Engineer: What surface of the target does this binder cover?

Analyst: A largely hydrophobic, helical stretch near the C-terminus of a GSKIP domain-containing protein from Metschnikowiaceae. The binder is a nanobody. Its structures and binding effects are all computed, and only experiments could confirm them.

Engineer: The target sequence is: MSLAEDLTKIAYEYKSYFPLCSLVRNNGDELSIQIETQEGSLLTVVVCERGWSLKGSERYYDTFEALMNIQSPRFRDTFANELLDKLQALVD

The starting nanobody is: EVQLVESGGGLVQAGGSLRLSCAASGSIENADVIGWYRQAPGKQRVVVASIIRGGMLLYSNSVKGRFTISRDNAKNTVYLQMNSLKPEDTAVYYCWLLDPRGNMYWGQGTQVTVSS

Backbone model:
């Protein structure tokens, strides 16, 4: 799956987790995700062969979720609750 | 096929602690999920604490900060340390496992009773 496909899939999958989550294509065809978190932070998320990062940062994460767990406590809680709901359904 | 046997339940006063153990008859290292759920009389089963493949730990909101799940793969054992126990923690606690093939296993349960 290409990096552009990865960004697109993530933007679609997680758009309901944020007040704003949009794909943005810059001049020169660089694709990114523009996010407003529930805490009010405005983030530009990119991905390359080294992993996921905020635009302009030298810090890389293996997954979008690992990046966002650091940046947004409310994302972290929502993601954990979604997993708990799935586990709860298994024991029902 | 995995058999799970829970132990460590009992009667304890509110504010007290208990440590539950779950002995597995086989390797737990490759489980997709291993953890604990509980069921109080007349209530639905509720997931308490889980270890996910890759090491992520999940806790229900009602036990976060009070309970700690851990495991010892060499002994094929998973533990639940329960601190600051409350009367609402009273339930039968079950160890359960989801293997990579999608099979679920659980034990007979151990009773935990927390008195006021």
């Amino acid at each position: 799956m290409s990096l552009a496909e990865d960004l697109t899939k993530i933007a679609y999958e997680y758009k309901s987790y944020f007040p704003l989550c949009s794909l943005v294509r810059n001049n020169g065809d660089e694709l990114s995700i523009q996010i407003e978190t529930q805490e009010g932070s405005l983030l530009t998320v990119v991905v390359c062969e080294r992993g996921w990062s905020l635009k302009g940062s030298e810090r890389y994460y293996d997954t979008f979720e690992a990046l966002m767990n650091i940046q947004s406590p409310r994302f972290r809680d929502t993601f954990a609750n979604e997993l708990l709901d799935k586990l709860q359904a298994l024991v029902d | 096929e995995v058999q799970l046997v829970e132990s460590g339940g009992g009667l304890v006063q509110a504010g007290g602690s208990l440590r539950l153990s779950c002995a597995a008859s086989g390797s737990i290292e490759n489980a997709d999920v291993i953890g604990w759920y509980r069921q109080a009389p007349g209530k639905q089963r509720v997931v308490v604490a889980s270890i996910i493949r890759g090491g992520m730990l999940l806790y229900s909101n009602s036990v976060k900060g009070r309970f700690t799940i851990s495991r010892d793969n060499a002994k094929n054992t998973v533990y639940l340390q329960m601190n600051s126990l409350k009367p609402e923690d009273t339930a039968v606690y079950y160890c359960w496992l989801l293997d990579p093939r999608g099979n679920m296993y659980w034990g007979q349960g151990t009773q935990v009773t927390v008195s006021s």

How do they meet, numbering sequentially along each chain rather than by an antibody scheme?

Analyst: In the binder's CDR2, M56 rests on target F79 and L83, and L58 on A80, L83 and L84. V33 in CDR1 meets target L87, while W96 and M104 in CDR3 cover L90. Framework residues R45 and V47 lie against target V91 and hydrogen-bond through their backbones to Q88.

Engineer: What does S50R in the binder's CDR2 do?

Analyst: Predicted binding is reduced. S50 only grazes target L87, and with arginine the binder has no reliable placement. A long, charged side chain is probably hard to accommodate beside the target's leucines.

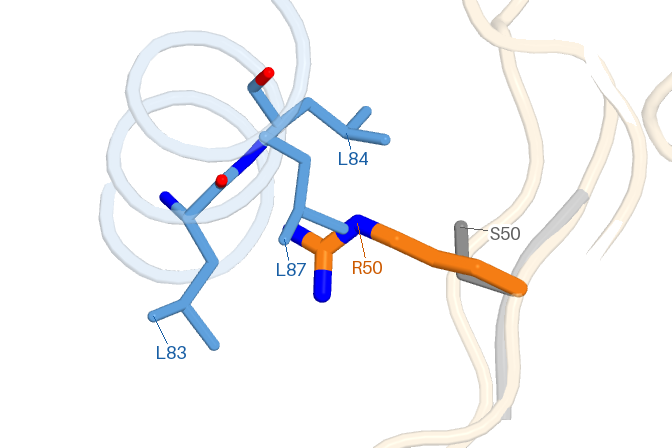
S50R overlaid on the earlier pose near L83, L84 and L87, with the old side chain gray, the new one orange and target residues blue. Only one of the repeated predictions is pictured each time, with dashes for its possible hydrogen bonds; the text follows the consensus of the predictions, so the two can differ.

Engineer: And L58P, also in CDR2?

Analyst: That design underperforms in silico. Leucine lies across target A80, L83 and L84, whereas the proline variant's position is uncertain. Proline has less reach and constrains the backbone, and either could spoil the fit.

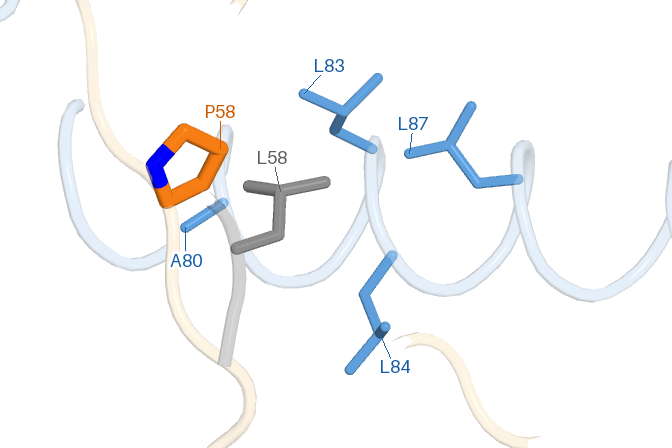
L58P with target A80, L83, L84 and L87.

Engineer: What about M56Q nearby?

Analyst: It is expected to be a weaker binder. Methionine contacts target F79 and L83, and the glutamine design finds no dependable pose. The side chains are similar in length, so the likely difficulty is a polar amide against a nonpolar surface.

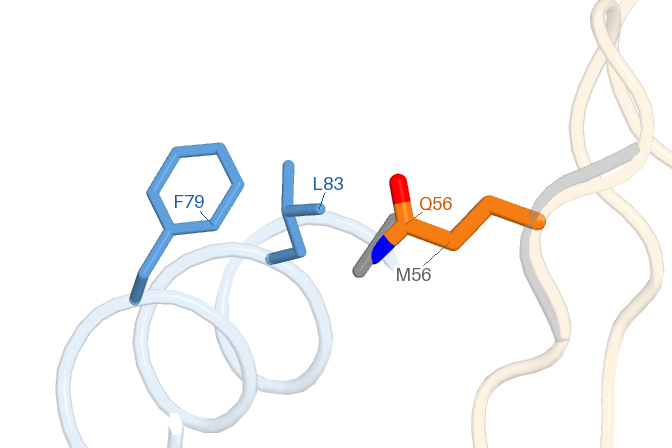
M56Q overlaid on the earlier pose beside target F79 and L83.

Engineer: How does L58F fare?

Analyst: It underperforms the starting design in silico. Phenylalanine is hydrophobic too, yet leucine's packing on target A80, L83 and L84 gives way to an uncertain arrangement. That suggests shape matters here, and a flat ring is a poor substitute for a branched chain.

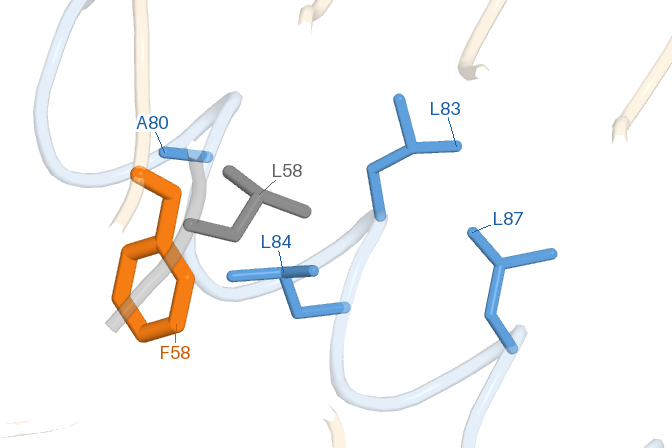
L58F with target A80, L83, L84 and L87.

Engineer: What happens with L98F in CDR3?

Analyst: Predicted binding drops. L98 just brushes target L90, and the phenylalanine variant cannot be placed with confidence. The ring may be awkward at this edge, though so light a contact says little about the cause.

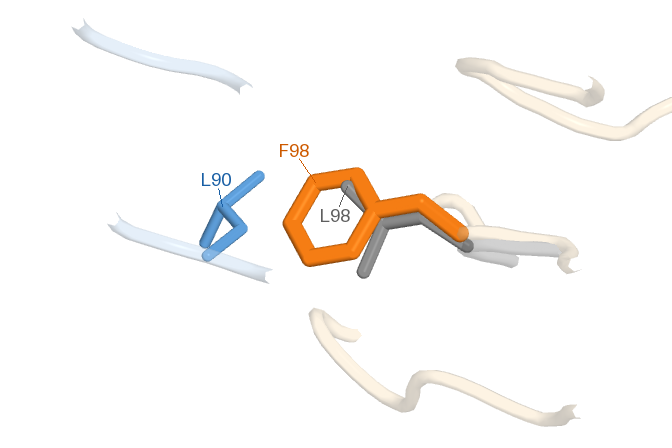
L98F overlaid on the earlier pose near target L90.

Engineer: And L98K at the same position?

Analyst: This one outperforms the start in silico and becomes the best design so far. The faint touch on target L90 disappears, and lysine makes no lasting contact of its own. Elsewhere, binder V47 gains packing on target L84 and loses it on Q88. A flexible, charged side chain may be comfortable facing solvent, but the contacts do not really explain the gain.

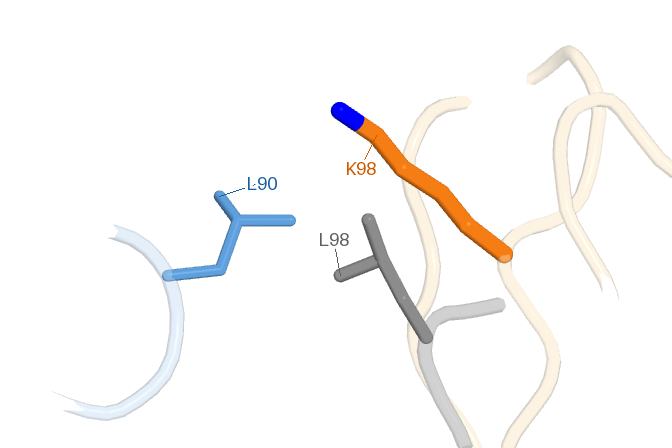
L98K near target L90.

Engineer: With K98 carried forward, what does I34V in CDR1 do?

Analyst: Predicted binding is essentially unchanged, so I34 stays. Neither side chain keeps any contact with the target, and removing a methyl group here apparently matters little to the interface.

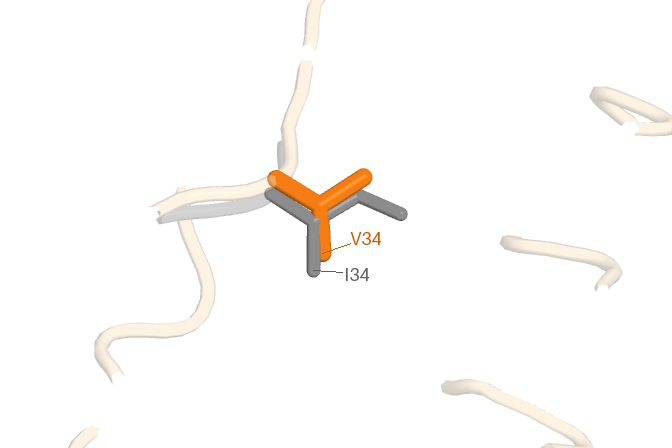
I34V, with no target residue close enough to be drawn.

Engineer: What about L58T?

Analyst: The design is expected to be a much weaker binder than the best so far. Leucine's contacts with target A80, L83 and L84 are replaced by no trustworthy pose. Threonine is shorter and carries a hydroxyl, so it probably covers this nonpolar patch poorly.

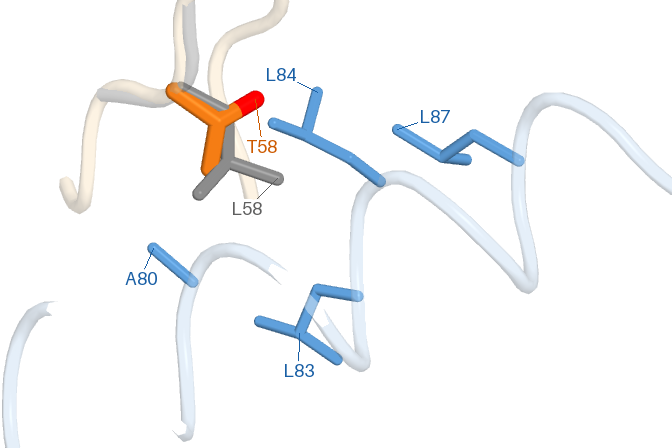
L58T overlaid on the earlier pose beside target A80, L83, L84 and L87.

Engineer: How does S50R behave now that K98 is present?

Analyst: Predicted binding is sharply reduced. Serine again sits lightly against target L87, and arginine again leaves the binder's placement unresolved. Seeing this in both backgrounds supports the idea that the site resists a bulky charge.

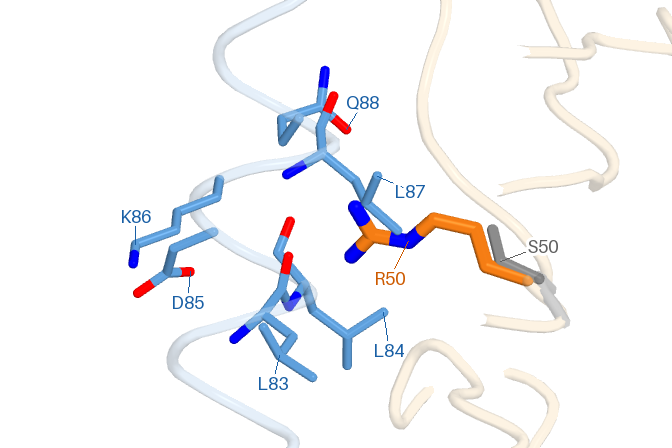
S50R overlaid on the earlier pose alongside target L83, L84, D85, K86, L87 and Q88.

Engineer: And S50F?

Analyst: It is expected to be a stronger binder, and joins K98 in the best design so far. Where serine hardly reaches target L87, phenylalanine packs against both L84 and L87. The binder's framework also gains a hydrogen bond from Q44 to target D92, with packing of R45 on V91 and V47 on Q88. The ring seems to fill an empty hydrophobic space, which implies that arginine's problem is more its charge than its size.

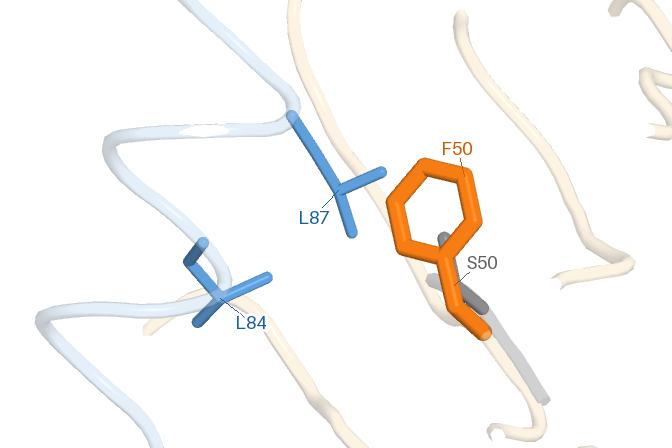
S50F with target L84 and L87.

Engineer: Building on that, what does I52L in CDR2 do?

Analyst: Predicted binding holds about level, and I52 is retained. Both isomers make only glancing contact with target L83, so moving the branch point seems to offer nothing new.

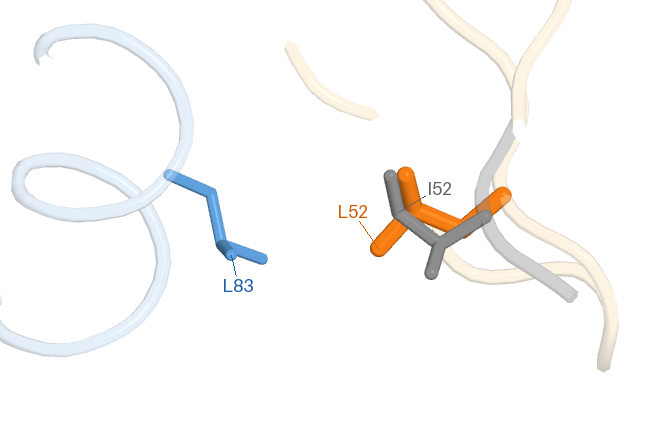
I52L beside target L83.

Engineer: What about M56Y?

Analyst: It performs about the same in silico, so methionine remains. In the best design so far, M56 lies on target F79 and A80, while tyrosine lies on F79 and L83. The ring preserves nonpolar contact with F79 and trades one neighbour for another, plausibly an even exchange.

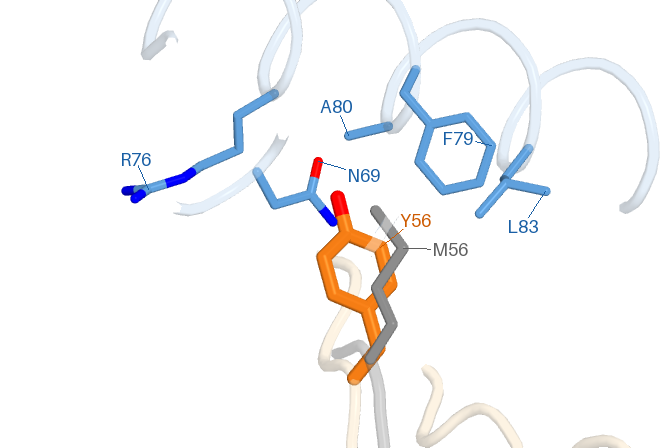
M56Y among target N69, R76, F79, A80 and L83.

Engineer: And Y59A, further along CDR2?

Analyst: Predicted binding shows no real change, and Y59 is kept. Tyrosine and alanine alike only skim target L84. Since removing the whole ring makes so little difference, it probably contributes little to the interface.

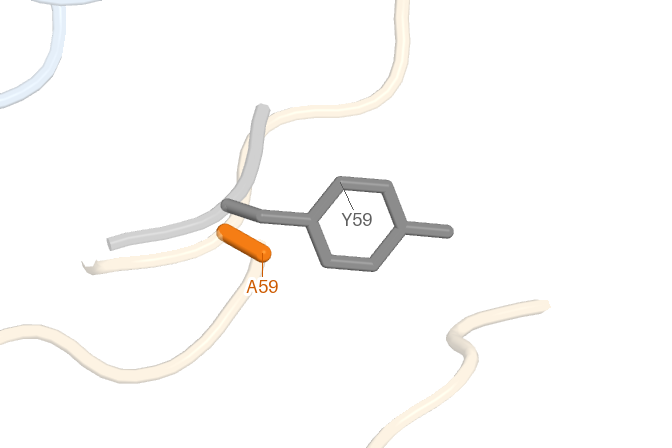
Y59A, with no target residue near enough to be drawn.

Engineer: What comes of M56V?

Analyst: Predicted binding is improved, making this the best design so far. Valine keeps target F79, gives up A80 and picks up A66 and N69, while binder I52 now packs on L83. A compact hydrophobic residue may let the loop settle closer. Taken with glutamine and tyrosine, this suggests the position needs nonpolar surface against F79 but does not need length.

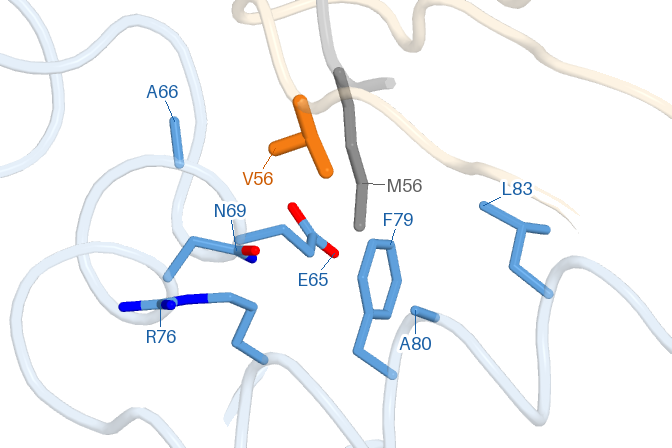
M56V among target E65, A66, N69, R76, F79, A80 and L83.

Engineer: With F50 and V56 in place, how does L58F do?

Analyst: It underperforms by a wide margin in silico. The ring keeps target A80 and L83 but contacts F79 instead of L84. Binder I52 gains F79, yet F50 loses L84 and V56 loses F79. The larger side chain appears to unseat its neighbours, so leucine stays.

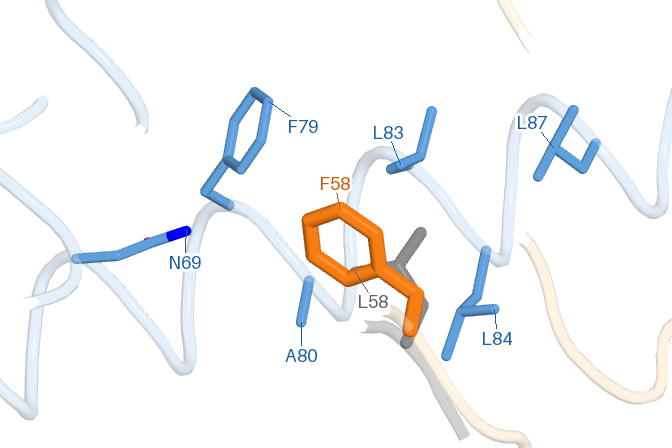
L58F among target N69, F79, A80, L83, L84 and L87.

Engineer: What does V33I in CDR1 do?

Analyst: It outperforms the best design so far in silico and is kept. Valine packs on target L87, whereas isoleucine touches both L83 and L87, but only lightly. The extra methyl group may spread hydrophobic coverage, although such weak contacts leave the gain largely unexplained.

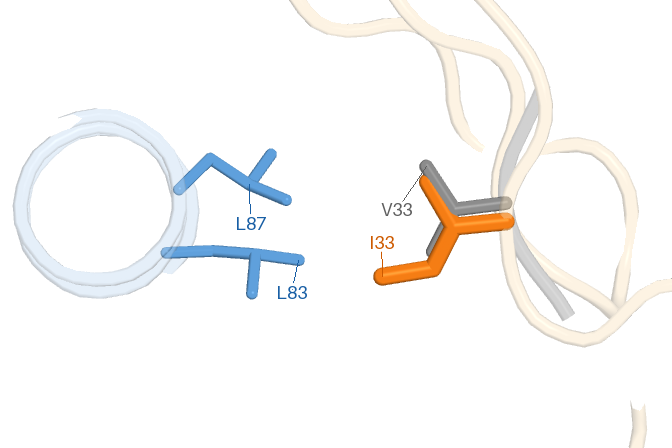
V33I beside target L83 and L87.

Engineer: Which design is best overall?

Analyst: The one combining V33I, S50F, M56V and L98K. It is expected to be a much stronger binder than the start, and its interface is predicted with confidence.

Its sequence is: EVQLVESGGGLVQAGGSLRLSCAASGSIENADIIGWYRQAPGKQRVVVAFIIRGGVLLYSNSVKGRFTISRDNAKNTVYLQMNSLKPEDTAVYYCWLKDPRGNMYWGQGTQVTVSS

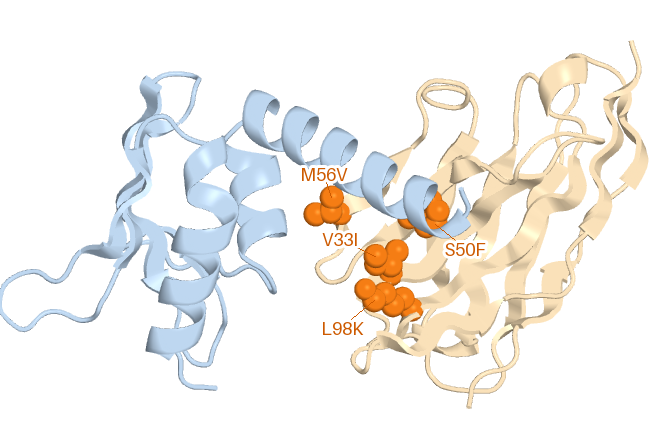
The final complex, with the target pale blue, the binder pale orange and side chains that differ from the start as orange spheres.

Engineer: So what does this target want from a binder?

Analyst: The predictions favor well-fitted hydrophobic cover along target F79, A80, L83, L84 and L87. On the binder, that means leucine at 58, a nonpolar ring at 50 against L84 and L87, and a compact valine at 56 against A66, N69 and F79. Isoleucine is preferred to valine at 33, and lysine to leucine or phenylalanine at the peripheral position 98.

The rest of the modelled interface rests on positions left unchanged and untested. Binder W96 and M104 cover target L90, and Y37, R45 and W106 cover V91. Hydrogen bonds join binder Y37 to the backbone of target L87, the R45 and V47 backbones to Q88, and Q44 to D92.

The changes tried at binder 34, 52 and 59 make little predicted difference. The predictions argue against arginine at 50, glutamine at 56, phenylalanine at 98, and proline, threonine or phenylalanine at 58, where hydrophobicity alone appears insufficient without the shape to match.